# Minibinder substitutions against a DUF2911 domain-containing protein from Cytophagales

Target sequence: MSKCPFKNMKMSKIRSQIGLAVLAFSLGLLTTSCNSKAEHRPSPPASDSVQVNGVSINVEYSSPGVKKRKIWGELVPYNEIWRTGANKATFLNTSGDILINGETLPKGTYAIFTIPTDSTWTIIFNEEWDQWGSYNYNQNKDIFRLIVTPSKSDFDERMKFTLTKNALTFDWEELSYELTIDTP

Starting binder sequence: QLDEEDMSPKLRELVRKALRLQREIAQSDGGEEDLKIGMKPLAKLIAKIEAQADKEEAEEERAEAARQQ

The predicted pose of the binder on its target:
């Protein structure tokens, strides 16, 4: 996949340059394969659910594959907001109030965004769940943020969230983390 | 790389959103349907950037006219 350059833009030409870059990017996708050797890489929908003391919890996401790419620090850049998956932002629904790592998450639906670094990850539960990607992420809608230190795991080609009565677990590539789930 | 120092804060925020969205489309592991879903909001962001740029140009024209009175 060739990249459309947004370089050397001037204020008076910003909209013209952005419009041209978007057009070149779109034409590159349709007309020539600057990187047509890229594999088709669908990120299928995935979900998991659990009931805990009468509260139903469901997580839904699109599950990307590693596909021999460098993930942490490249496909998923450090120090930038990430939709925690592909396509639509990952979201979690709960039918009642729960505690996640001791923080209250009220009944409702929330996006799970991530800001990774090479050491700790910030896991963000956010009220604006129904969005594609993370480009429109609004920090003012965060409910809370959690800091985790992912551990090394066995290799997982596909990103996976797992819900149990006690935890929400994330696994992708060679990193894993776990958030505890309790009911108030 | 865009020269963000020459943009107002509001215009800079819209451009950063557009660039992040473009990146997410380019790096998406989705099929053609997912590309269409991502391209639609990109077009809306481009329109917002154009509208904001027009607004700022008009404000500068009025400010310049006032300075020349």
């Amino acid at each position: 996949m060739s990249k459309c350059p947004f370089k050397n833009m001037k204020m008076s030409k910003i909209r013209s340059q952005i419009g041209l870059a978007v057009l070149a990017f779109s034409l590159g996708l349709l007309t020539t394969s600057c990187n047509s050797k890229a594999e088709h890489r669908p990120s299928p929908p995935a979900s998991d659910s659990v009931q805990v003391n009468g509260v139903s919890i469901n997580v839904e996401y699109s599950s990307p594959g590693v596909k021999k790419r460098k993930i942490w620090g490249e496909l998923v850049p450090y120090n930038e907001i990430w939709r925690t998956g592909a396509n639509k932002a990952t979201f979690l629904n709960t039918s009642g109030d729960i505690l996640i790592n001791g923080e209250t998450l009220p009944k409702g639906t929330y996006a799970i965004f991530t800001i990774p670094t090479d050491s700790t990850w910030t896991i963000i539960f956010n009220e604006e769940w129904d969005q594609w990607g993370s480009y429109n992420y609004n920090q003012n809608k965060d409910i809370f943020r959690l800091i985790v230190t992912p551990s090394k795991s066995d290799f997982d080609e596909r990103m996976k969230f797992t819900l149990t009565k006690n935890a929400l677990t994330f696994d992708w590539e060679e990193l894993s983390y776990e958030l505890t789930i309790d009911t108030p | 790389q865009l020269d963000e120092e020459d943009m107002s804060p509001k215009l800079r925020e819209l451009v950063r959103k557009a660039l992040r969205l473009q990146r997410e489309i380019a790096q998406s592991d989705g099929g053609e349907e997912d590309l269409k879903i991502g391209m639609k909001p990109l077009a809306k962001l481009i329109a917002k950037i154009e509208a904001q740029a027009d607004k700022e140009e008009a404000e500068e024209e009025r400010a310049e006219a006032a300075r020349q009175q």

All structures and binding effects described here were computed, and experiments would be needed to confirm them.

## Binder helix 1 and its flanking loops

Design 1 combined R20L, D29W and E57V, and its predicted effect relative to the starting binder was neutral. L20 kept the arginine's contact with target Y135 but not with I81. W29 lay against target R69, giving up the aspartate's salt bridge to R41 and hydrogen bonds to S43, while V57 lost the salt bridge to target R15. The binder also shifted, and the contacts did not explain why these losses were tolerated. The starting binder remained the running best.

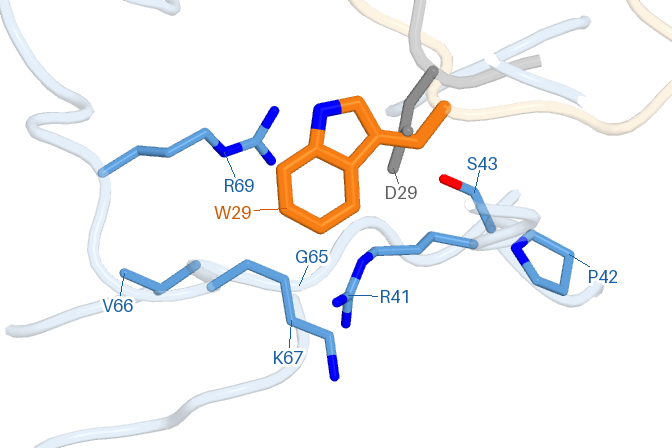
D29W near target R41, S43 and R69, with the old side chain in gray, the new one in orange and target residues in blue. Here and below, any dashes link polar atoms that lie close in one sampled model; a bond that most other predictions lack is treated as absent in the text.

Design 2 carried Q1V, which was predicted to be harmless but no help. Neither glutamine nor valine made a lasting target contact from this terminal position, so there was probably little to gain or lose. The substitution was not kept.

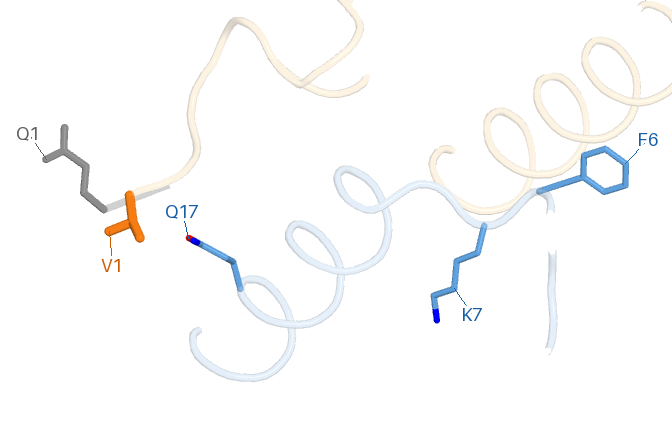
Q1V with target F6, K7 and Q17.

Design 3 introduced R23L, Q27R and D29H, and was expected to be a much weaker binder. It could not be placed reliably on the target. Previously, binder R23 and D29 had formed salt bridges with target E80 and R41, respectively, and binder Q27 had rested against target L75. Removing both charge pairs may have contributed, although design 1 had tolerated losing the aspartate. The set was discarded.

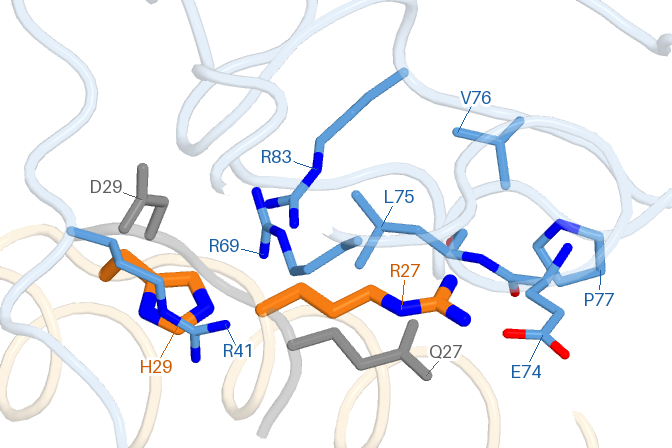
D29H and Q27R overlaid on the earlier design's pose, near target R41, R69, L75 and R83.

In design 4, Q27V left predicted binding essentially unchanged. Valine met target L75 just as glutamine had, suggesting that a small nonpolar side chain could serve this contact without improving it. Q27 was retained.

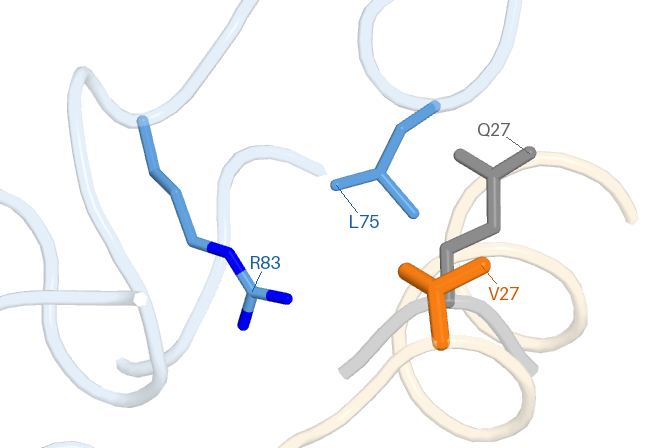
Q27V beside target L75 and R83.

The predicted effect of L21I in design 5 was also neutral. Both isomers sat against target W132 and Y135, aromatic residues well suited to an aliphatic partner. Nearby changes appeared to balance out: binder K17 gained contact with target Y135, for example, while binder E24 lost its hydrogen bond to that residue's backbone. Leucine stayed.

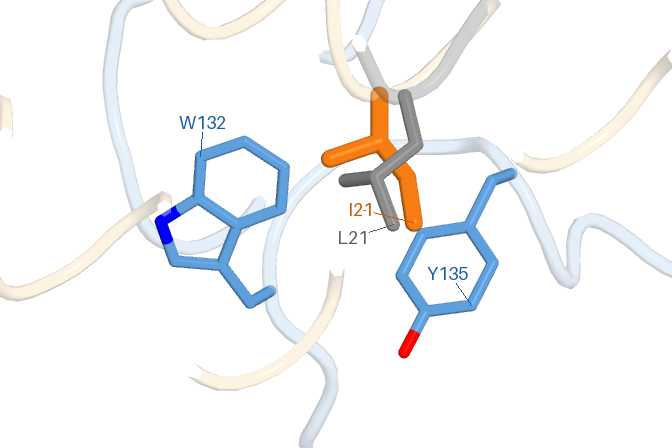
L21I with target W132 and Y135.

Design 6 carried R20M, which was predicted to boost binding. Methionine contacted the same target residues as arginine, I81 and Y135, and its flexible, uncharged chain probably suited this hydrophobic surface better. Elsewhere, binder K17, Q22 and A53 gained contacts with target Y135, A21 and M11, respectively, although the salt bridge from binder E57 to target R15 was lost. This design became the running best.

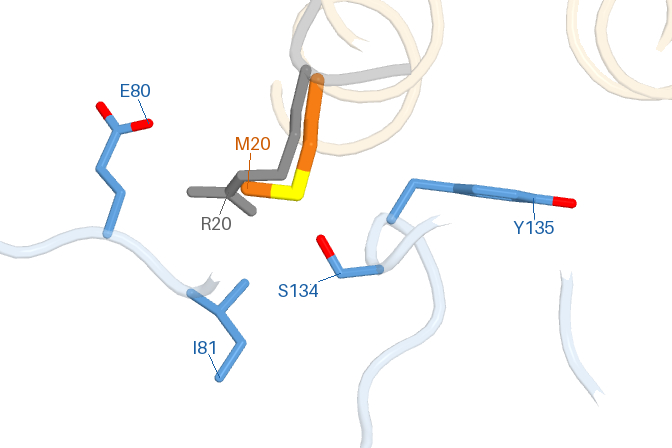
R20M among target E80, I81, S134 and Y135.

For design 7, with E24I, D29R and D34G, the predicted effect was strongly negative, and no dependable bound arrangement emerged. Binder E24 had hydrogen-bonded to target R83, S134 and Y135, and binder D34 to target N87. Isoleucine and glycine offer no side-chain hydrogen bonds. D29R also reversed a charge that, in the running best, paired with target K67 and R69. Any of these could have mattered, and none was carried forward.

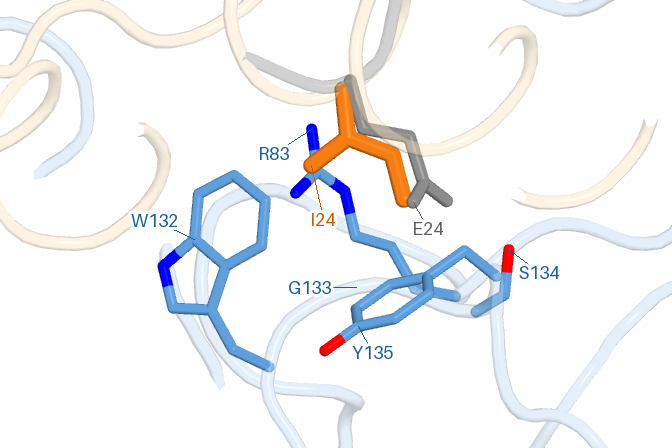
E24I overlaid on the earlier design's pose, with target R83 and W132 to Y135.

## Binder helix 2 and the neighboring part of helix 1

Design 8 brought together I37E, L42Y and A53L, and was expected to be a stronger binder. E37 only grazed target W132, which isoleucine had rested against, and Y42 preserved the contact with target F25, now between aromatic residues. L53 reached target R15, whereas alanine had touched M11. The binder's N-terminus also engaged, with L2 against target I18 and the backbones of Q1 and D3 hydrogen-bonded to target Q17. Fuller coverage of this helical part of the target may have helped, but no single substitution could be credited. All three entered the running best.

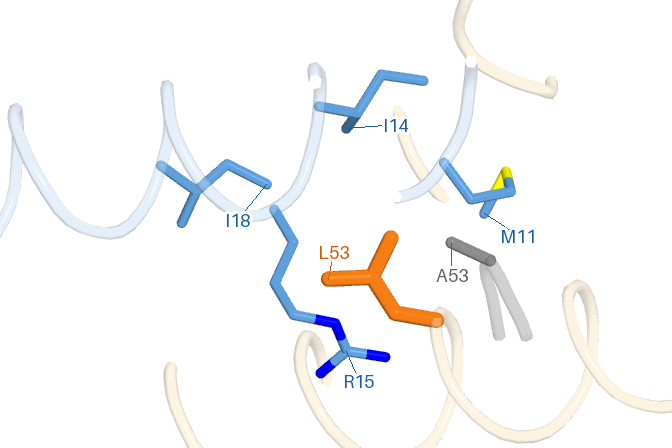
A53L with target M11, I14, R15 and I18.

A26L, in design 9, was predicted to make no appreciable difference. Alanine had no consistent target partner, whereas leucine reached target F25, G28 and L29. However, binder Q27 lost a hydrogen bond to target R83, perhaps offsetting the added hydrophobic contact. The running best kept A26.

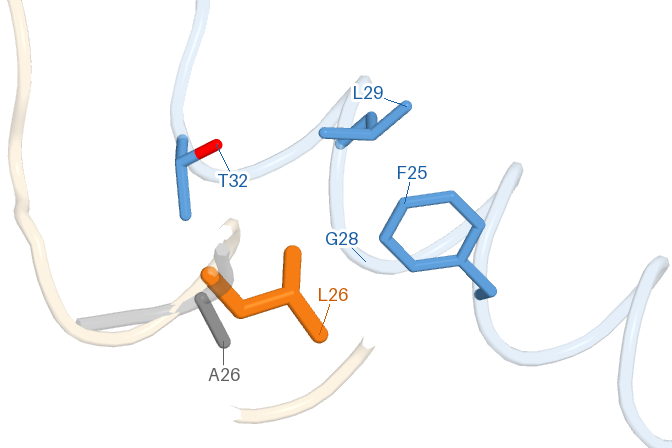
A26L near target F25, G28, L29 and T32.

Design 10 combined Y42R, E50M and E60R, which together were predicted to diminish binding. R42 lay against target L30 instead of F25. The two glutamates had only brushed target R15 and N8, and their replacements found no regular partners. The binder moved, and its N-terminal contacts with target Q17 disappeared. A charged residue may have been a poor match for the F25 surface, but that substitution was not tested alone. The set was dropped.

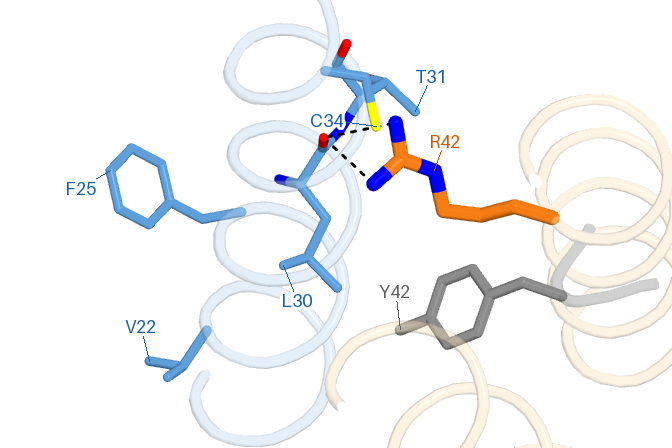
Y42R with target V22, F25 and L30.

Design 11, carrying D34R, P41I and Y42L, was predicted to bind far more weakly. Binder D34 had formed a salt bridge with target R41 and a hydrogen bond with N87. Arginine lost both, though it still touched N87. I41 added target W132 to the proline's contact with Y135, and L42 still met target F25. Because leucine had occupied position 42 in earlier running bests, the charge reversal near target R41 was a plausible cause, although replacing proline could also have altered helix 2. None was kept.

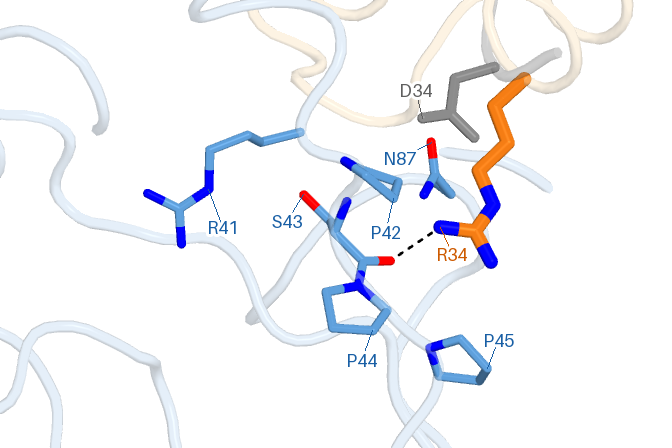
D34R near target R41 to P45 and N87.

## The target surface from Q17 to L29

In design 12, L2I was predicted to be harmless, with no clear benefit. Isoleucine retained contact with target Q17 and exchanged I18 for A21, apparently trading one small hydrophobic contact for another. A new salt bridge between binder E33 and target R41 brought no evident advantage, and L2 was retained.

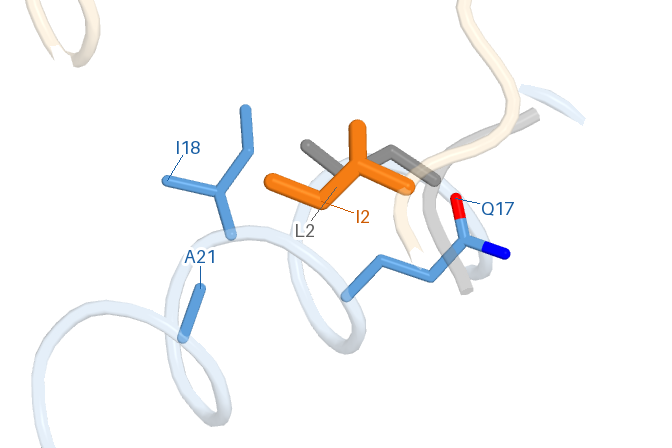
L2I beside target Q17, I18 and A21.

Design 13 carried L35I, and the predicted effect was positive. Both side chains rested against target L29. Elsewhere, binder E64 gained contact with target F6, and binder M39 lost contact with target L29. Isoleucine, which branches closer to the backbone, may have fitted more snugly, but the contacts alone did not explain the gain. This design became the running best.

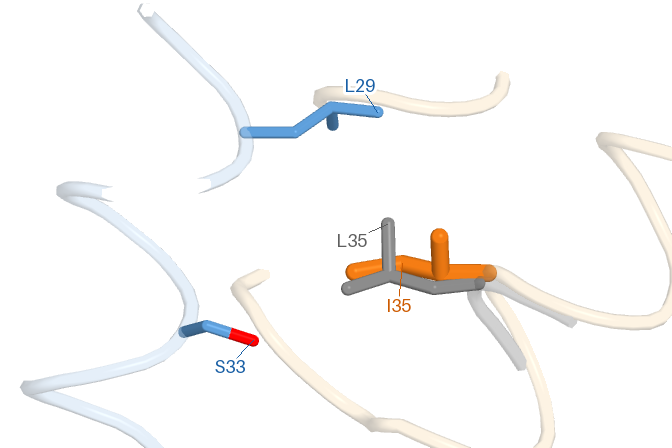
L35I with target L29 and S33.

## The target loop at W132 to Y135 and outlying contacts

Design 14 combined D6L, E24D and E56D, and was expected to be a weaker binder. L6 kept contact with target K10 and added I14, but lost a backbone hydrogen bond to K10. D56 settled against target M11, which glutamate had scarcely reached. D24 preserved the hydrogen bonds to target R83, S134 and Y135 and also touched W132. Meanwhile, binder M20 and Q27 lost their respective contacts with target I81 and L75, suggesting that helix 1 sat less well. The running best was unchanged.

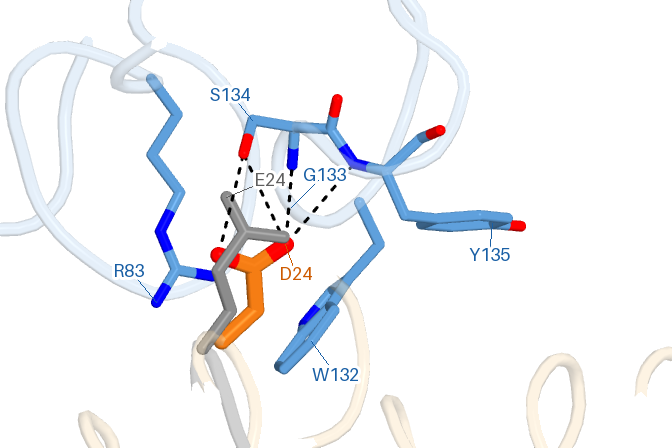
E24D with target R83 and W132 to Y135.

Design 15 carried E24D alone, which was predicted to be harmful. Aspartate again kept the hydrogen bonds and touched target W132, but its nonpolar contact with target R83 was lost, as was the hydrogen bond from binder S28 to target N87. Being one methylene shorter, it may have maintained the network only at the expense of neighboring contacts, which differed between designs 14 and 15. This substitution could therefore have accounted for the decline in both. E24 was retained.

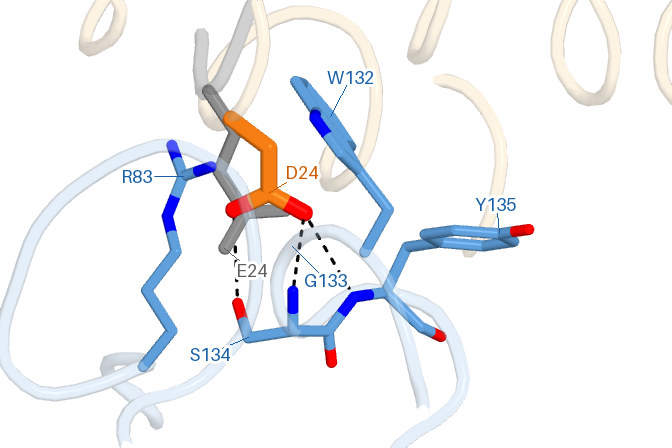
E24D as a single substitution, among target R83, W132, G133, S134 and Y135.

## The assembled interface

The best design overall was design 13, which carried R20M, L35I, I37E, L42Y and A53L. It was predicted to bind far more strongly than the starting binder, and its interface was modelled with confidence.

Final binder sequence: QLDEEDMSPKLRELVRKALMLQREIAQSDGGEEDIKEGMKPYAKLIAKIEAQLDKEEAEEERAEAARQQ

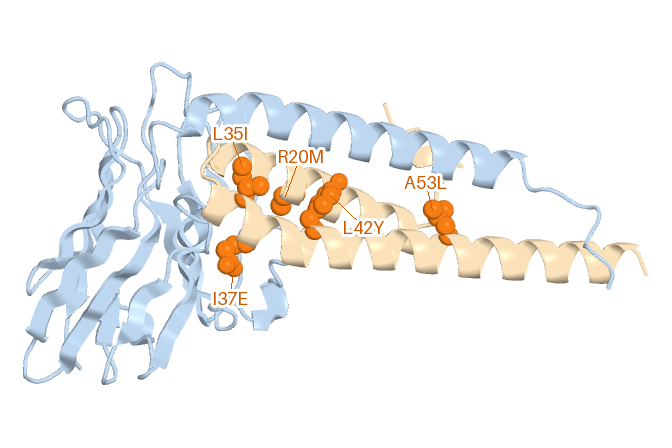
The final complex, with the target in pale blue, the binder in pale orange and side chains that differ from the start as orange spheres.

The predictions favored a polar anchor surrounded by hydrophobic contacts. Binder position 24 was best served by glutamate, hydrogen-bonded to target R83, S134 and Y135. Beside it, the target's I81, W132 and Y135 surface favored methionine over arginine at binder position 20 and accepted leucine or isoleucine at 21, with binder I25, P41 and L45 completing the cover.

Along the target's helical stretch, the favored design placed isoleucine at 35 against target L29, tyrosine at 42 against F25, and I49 and L53 against the surface formed by M11, R15 and I18. Support for Y42 and L53, as for E37, came only from their joint introduction. Complementary charges surrounded these patches: binder D29 paired with target K67 and R69, D34 with R41, D54 and E57 with R15, and R23 with E80.

The predictions argued most directly against shortening binder E24. Replacing D34, placing arginine at 29 or 42, and changing R23, Q27 and D29 together also looked unfavorable, although only as combined substitutions. The nonpolar replacements tried singly at binder positions 1, 2, 26 and 27 offered no predicted gain, even where they added contact.